# Designing a minibinder against an AfsR/SARP family regulator

The target was an AfsR/SARP family transcriptional regulator from Nonomuraea rubra, possibly a single domain of it.

Target sequence: MTVEGVEFRLLGAVGAWHAGRRLGPSTPQQRTILAMLLLEPGRPVPVARLETALWGSEPPESSRNAVQGHISRLRRLLAPFPEAALTTSARGYCLTAGRDRVDLHRFRELVRDAGGEPDPERAAGLLRAALALWQGPPLTDVAGRWLPDVVVPGLEEERLTALERRAALDLRQGRHQEIAAELAPLVGRTRCGNGSPGC

Starting binder: NREEERERILKKLLDAFDKLHDLYLQVERVKSRSSSSSSSSSSSSSDEEELEELEELLEEQVKKIIRLAYEYQRSQ

This is the structural model for those sequences.
Amino acid sequence: MTVEGVEFRLLGAVGAWHAGRRLGPSTPQQRTILAMLLLEPGRPVPVARLETALWGSEPPESSRNAVQGHISRLRRLLAPFPEAALTTSARGYCLTAGRDRVDLHRFRELVRDAGGEPDPERAAGLLRAALALWQGPPLTDVAGRWLPDVVVPGLEEERLTALERRAALDLRQGRHQEIAAELAPLVGRTRCGNGSPGC
Amino acid sequence: NREEERERILKKLLDAFDKLHDLYLQVERVKSRSSSSSSSSSSSSSDEEELEELEELLEEQVKKIIRLAYEYQRSQ
């Protein structure tokens, strides 16, 4: 079921969505800035941090103006959606949006809920819902090296930990054949070895 | 080189999956003993301890497979 209003995705291609459609942003640098703002919604991100995310330790002379231009375009993109407020302060730029509108934070909430759930079948279900939010490698279409080098490894660790916990819960419920079937494609094995029609 | 390292990871992954299969077979043997047994509850208690140990080993093996698969996918 589609959430009314704008939704944000980081657990694959980066962007804003509404009613199942990707709204943008259209450039990799704008997607980097959007992702940076959404890692901790409501928390200001300094301009220097955005410059580092895009250009590393030696941003060009025009980097501040480039960031300002990207922010202006993100504001335009988000203007129809008052639930997502992009503000400027002395501390930098801040995107305020409900955490339930960002797939990464929905994932983290589901993982946390699973940790507090005493029923192992319900806990495994929460972890399945969390893992289903992932559409591929996270932050896959961004510019710059900071997000891939610094942020993505931690996100992938969160994914793997959730997967391990879900599999452990399924194993304790006797779902050994289901786990074996899930893992078999990872090793590249196929049960259809001879190429017969209908296999 | 990268291709040799990828092949090394893949070999470890296949070995880990073979071990997982062996552990499943051991679980099935314990369950078969329990269901066909006419023995007292003390035999059931011993089988329960063995099954718990096997399930812990299964969990460790599944975690190892997941981590190796991740390493393999990253090596591309």

All structures and binding effects described here were predicted by computer rather than measured.

## 1. D18->E and Q73->Y

The starting binder, the first template, received D18->E in helix 1 and Q73->Y in helix 2. D18 had no lasting contact with the target, while Q73 grazed target L186. The pair was disfavored by the calculation. E18 remained free and Y73 lay against L186, which did not explain the loss. Neither change could be blamed individually, and both were dropped.

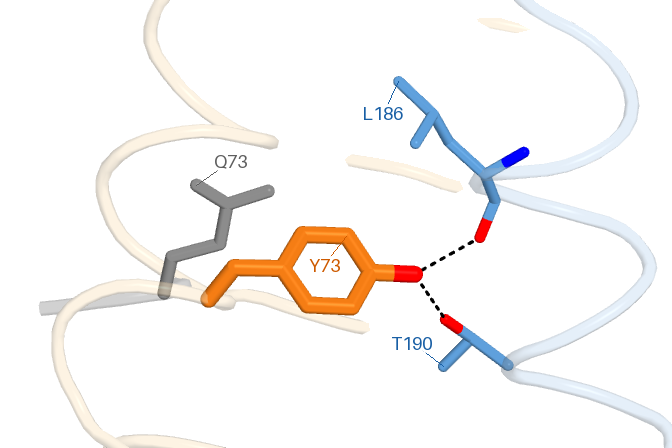
Q73->Y beside target L186 and T190, with the old side chain gray, the new one orange and target residues blue. Only one of the repeated predictions is pictured each time, with dashes for its possible hydrogen bonds; only those that persist from model to model count as bonds in the text.

## 2. Y24->G

Y24, in binder helix 1, rested against target H176 and was changed to glycine. Predicted binding was improved, and this variant became the template. G24 only brushed H176, but binder V27 now leaned on that histidine, E28 hydrogen-bonded to it, and L20 reached target A180. Removing the bulky ring probably let the surrounding helix settle against the target.

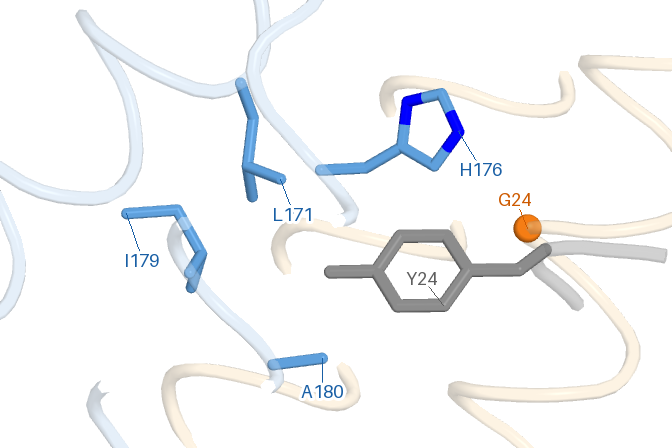
Y24->G with target L171, H176, I179 and A180.

## 3. Q73->N

Q73->N shortened the helix 2 amide that skimmed target L186. Predicted binding was essentially unchanged, so the template was kept. N73 lost that light contact, which had apparently contributed little.

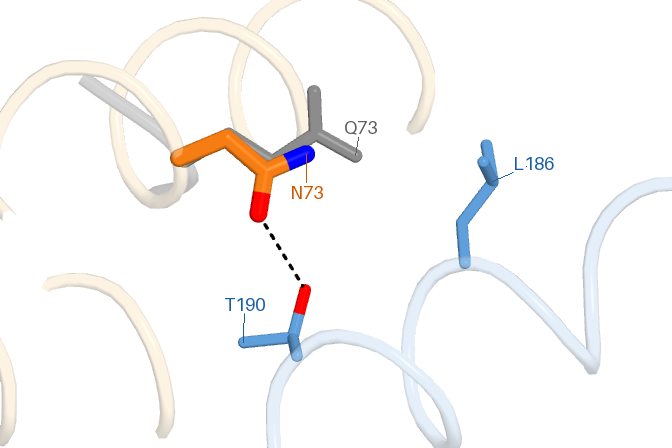
Q73->N near target L186 and T190.

## 4. R74->H

R74->H replaced a helix 2 arginine that had no persistent partner on the target. The calculation showed no real preference, and R74 stayed. Histidine found no partner either, suggesting that this position lay outside the working interface.

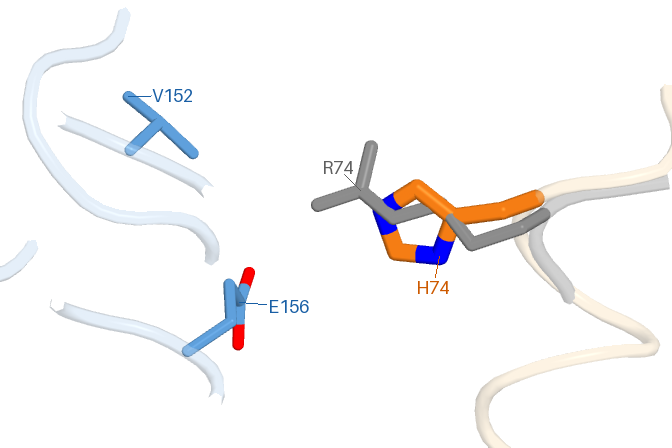
R74->H with target V152 and E156.

## 5. E56->Q

E56->Q removed a negative charge from helix 2, at a residue making no stable target contact. The variant was predicted to bind about as well as the template and was not adopted. Q56 was equally unengaged, so the charge seemed unimportant in this template.

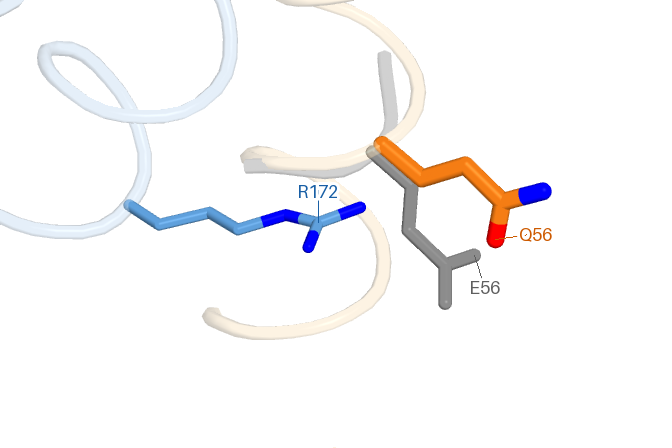
E56->Q near target R172.

## 6. I66->S and R67->K

I66->S and R67->K altered neighbors in helix 2. I66 sat against target L163 and E164, while R67 formed salt bridges with target E157 and E164 and lay along L160. Together the changes were predicted to diminish binding sharply, and they were discarded.

The variant could not be placed reliably on the target, so its contacts were unknown. Serine lacks isoleucine's nonpolar bulk, and lysine keeps the charge but has less reach and fewer hydrogen-bond donors than arginine. Either change, or both, could have been responsible.

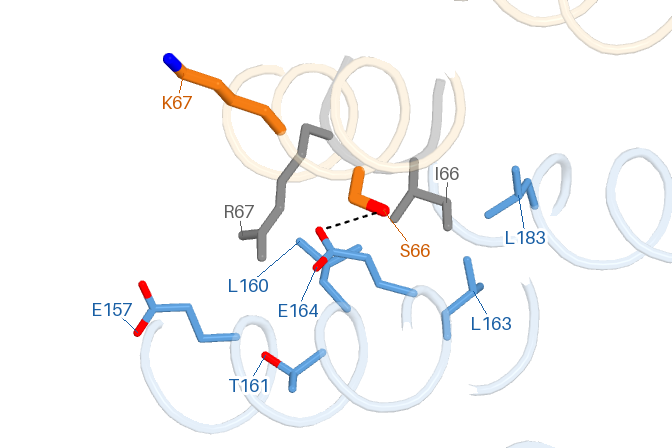
I66->S and R67->K with target E157, L160, T161, L163, E164 and L183.

## 7. K63->E

K63->E reversed the charge of a helix 2 residue lying against target E164. The change was expected to hurt, and K63 was retained. E63 still touched E164, but now brought two negative charges close together. Their repulsion was the likely cost.

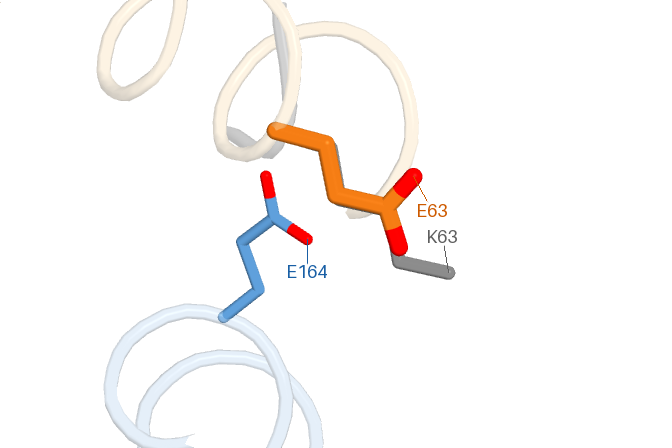
K63->E beside target E164.

## 8. R67->M

R67->M changed only the binder arginine that bridged target E157 and E164 and covered L160. Predicted binding was greatly reduced, and the template stood. No dependable binding arrangement emerged. Methionine is long and could in principle cover a leucine, but it cannot form salt bridges, which suggested that the arginine's charged tip mattered.

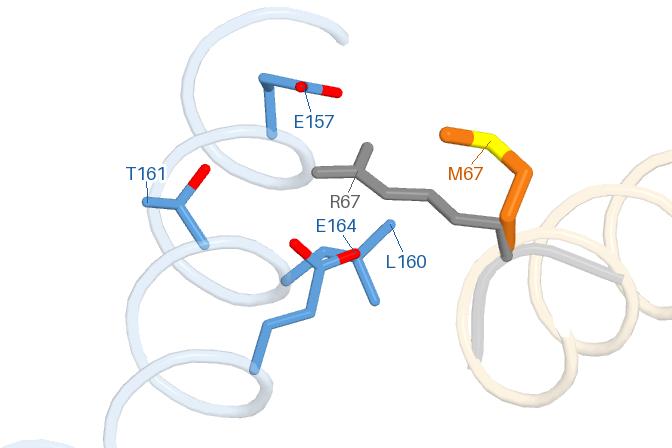
R67->M with target E157, L160, T161 and E164.

## 9. K31->R

In helix 1, K31 lightly touched target G174, in a loop, and H176. K31->R left predicted binding about the same and was not carried forward. Arginine made the same glancing contacts, so its larger head group apparently found nothing more to grip.

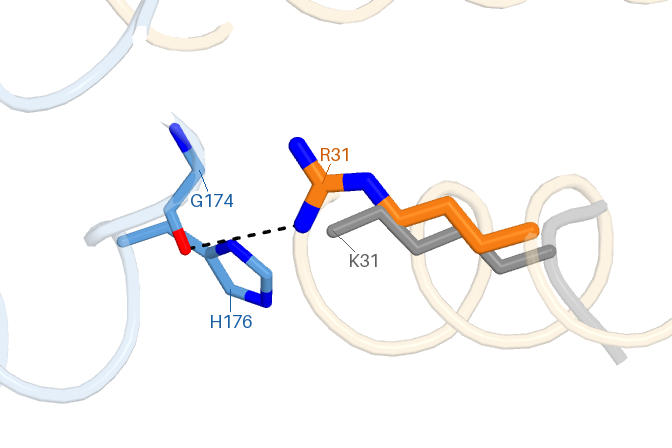
K31->R near target G174 and H176.

## 10. R67->N

R67->N put a short, neutral amide in place of the binder's link to target E157, E164 and L160. The calculation strongly disfavored it, and R67 was kept. Again the binder had no trustworthy placement. With both a nonpolar and a polar neutral replacement faring so poorly, the site appeared to need positive charge, probably combined with length.

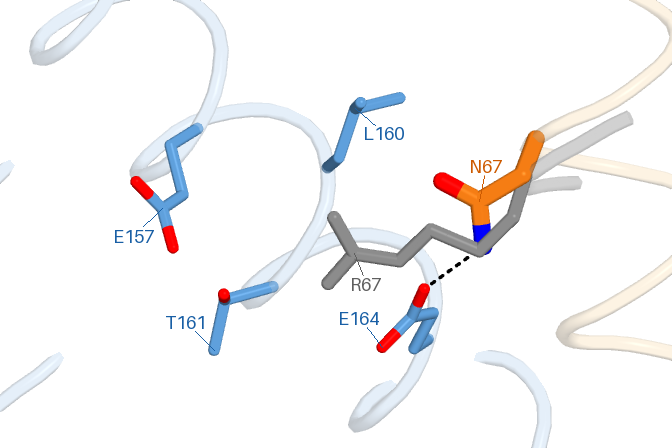
R67->N with target E157, L160, T161 and E164.

## 11. Y70->K

Y70->K exchanged a helix 2 ring, resting on target E156 and L160, for a flexible cation. This variant was predicted to bind worse and was set aside.

K70 kept only the L160 contact, and the binder shifted. Binder A69 met L160, Q73 met E156, and R74 formed a salt bridge with target E157. Farther along the helix, E59 left target A168, and V62 left target L171 and I179. The tyrosine may have held the helix in register, and the new contacts seemingly did not repay those lost.

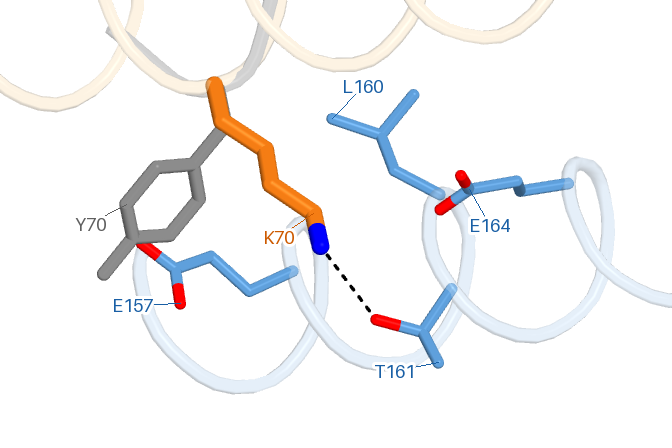
Y70->K with target E157, L160, T161 and E164, the old binder overlaid on the new pose.

## 12. L13->M

L13, in helix 1, was nestled against target V187. L13->M was predicted to boost binding and gave the new template. Methionine itself touched V187 only lightly, but binder L14 gained contact with V187 and F17 with target A180. The unbranched, more flexible side chain may have let its neighbors fit better.

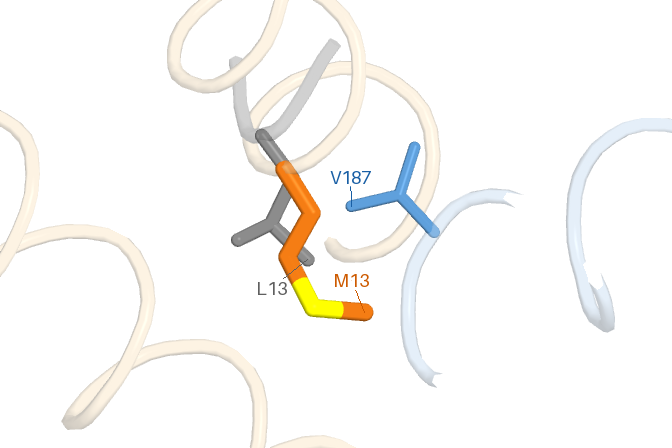
L13->M beside target V187.

## 13. I65->V

I65->V trimmed a carbon from the helix 2 residue contacting target L183. Predicted binding was effectively unchanged, and I65 remained. Valine still reached L183, although binder E59 lost touch with target L171. Either branched nonpolar residue seemed adequate here.

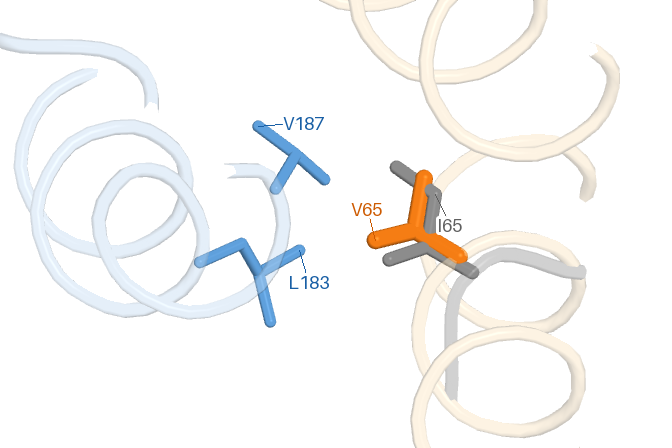
I65->V with target L183 and V187.

## 14. L58->Q

L58->Q placed a polar group in helix 2 where leucine had lain against target L171 and H176. The change was expected to hurt considerably and was rejected. Q58 kept the L171 contact and hydrogen-bonded to H176, while binder L20 came away from target A180. The new bond probably could not pay for taking an amide out of water and losing leucine's nonpolar fit.

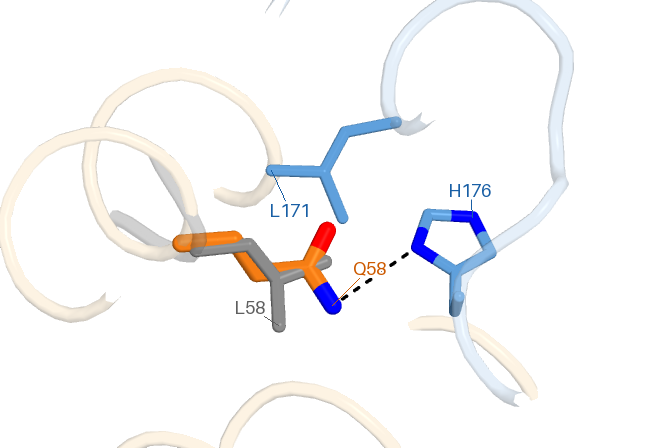
L58->Q with target L171 and H176.

## 15. L10->S and G24->K

Helix 1 received L10->S and G24->K. L10 had no regular target contact, and G24 just grazed target H176. The variant was predicted to bind much worse, so neither change was kept.

S10 touched and hydrogen-bonded to target T190, K24 lay on H176 and hydrogen-bonded to target Q177, and binder M13 reached target L186. However, binder E28 lost its bond to H176, and L58 and E59 both left target L171. Renewed bulk at position 24 would fit the earlier result with tyrosine, but serine might also have weakened the binder's fold, and the effects could not be separated.

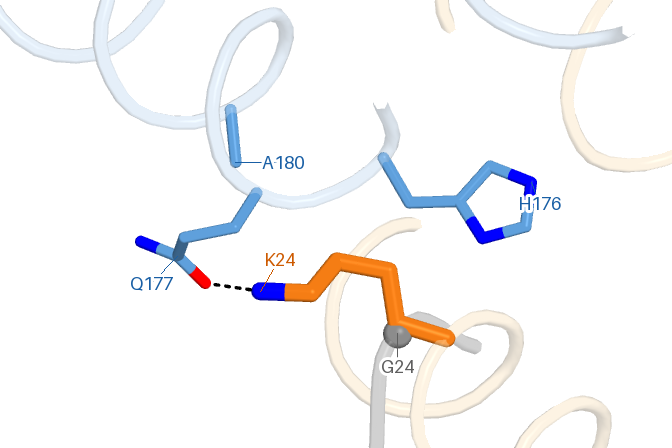
G24->K with target H176, Q177 and A180.

## 16. E59->I and V62->A

E59->I and V62->A came together in helix 2. E59 touched target A168 and L171 and formed a salt bridge with R172, while V62 sat against target L171, I179 and L183. The calculation favored the pair, and this variant became the template.

I59 lay against A168, L171 and R172, and A62 only skimmed valine's former partners. Binder E55 now touched R172, and E56, previously idle, took over the salt bridge. The helix may have gained nonpolar contact without giving up charge pairing, though neither change could be credited alone.

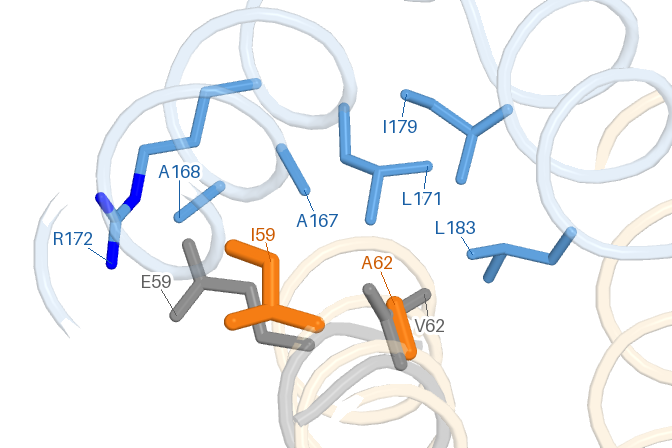
E59->I and V62->A with target A167, A168, L171, R172, I179 and L183.

## 17. L20->Y

L20->Y enlarged a helix 1 residue that contacted target A180. Predicted binding hardly moved, and the template was retained. Y20 spread across target L171, H176, I179, A180 and L183 and hydrogen-bonded to the H176 backbone, while binder F17 lost contact with A180. The contacts did not clearly explain why this wider footprint brought no gain.

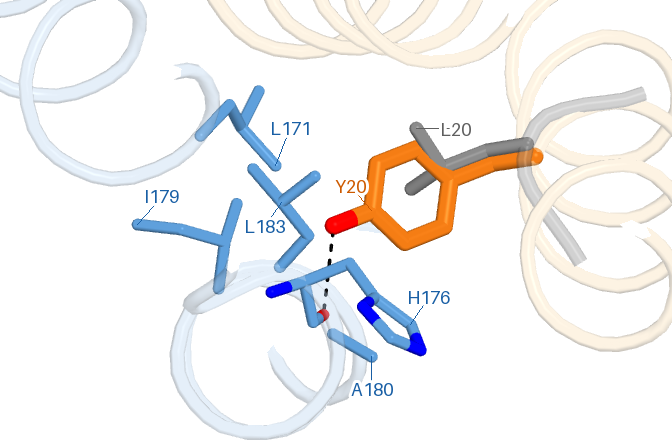
L20->Y with target L171, H176, I179, A180 and L183.

## The final design and what the target wants

The best design carried L13->M, Y24->G, E59->I and V62->A. It was predicted to bind far better than the starting binder, with a confidently modelled interface.

Final binder: NREEERERILKKMLDAFDKLHDLGLQVERVKSRSSSSSSSSSSSSSDEEELEELEELLIEQAKKIIRLAYEYQRSQ

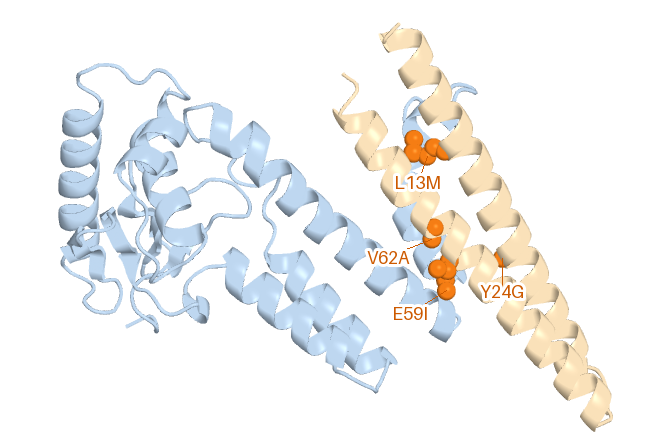
The final complex, with the target pale blue, the binder pale orange and side chains that differ from the start as orange spheres.

The predictions favored a largely nonpolar face flanked by matched charges. In binder helix 2, the clearest preferences were arginine at 67 for target E157 and E164, leucine at 58 for L171 and H176, and tyrosine at 70 for E156 and L160. Isoleucine at 59 was favored together with alanine at 62, with E56 pairing with target R172. Position 65 accepted isoleucine or valine against target L183, and I66 covered target L163, though it was never changed alone.

In helix 1, the calculations favored methionine at 13, which joined L14 and F17 around target V187, and glycine at 24, with V27 and E28 engaging target H176. Binder D18 also formed a salt bridge with target R191 in the final model, while the single changes tried at 20, 31, 73 and 74 made little difference.

The predictions argued against a neutral residue at binder position 67, an acid at 63, a polar amide at 58, lysine at 70 and probably bulk at 24. New contacts alone were a poor guide: a change had to be judged by how the rest of the binder then sat on the target.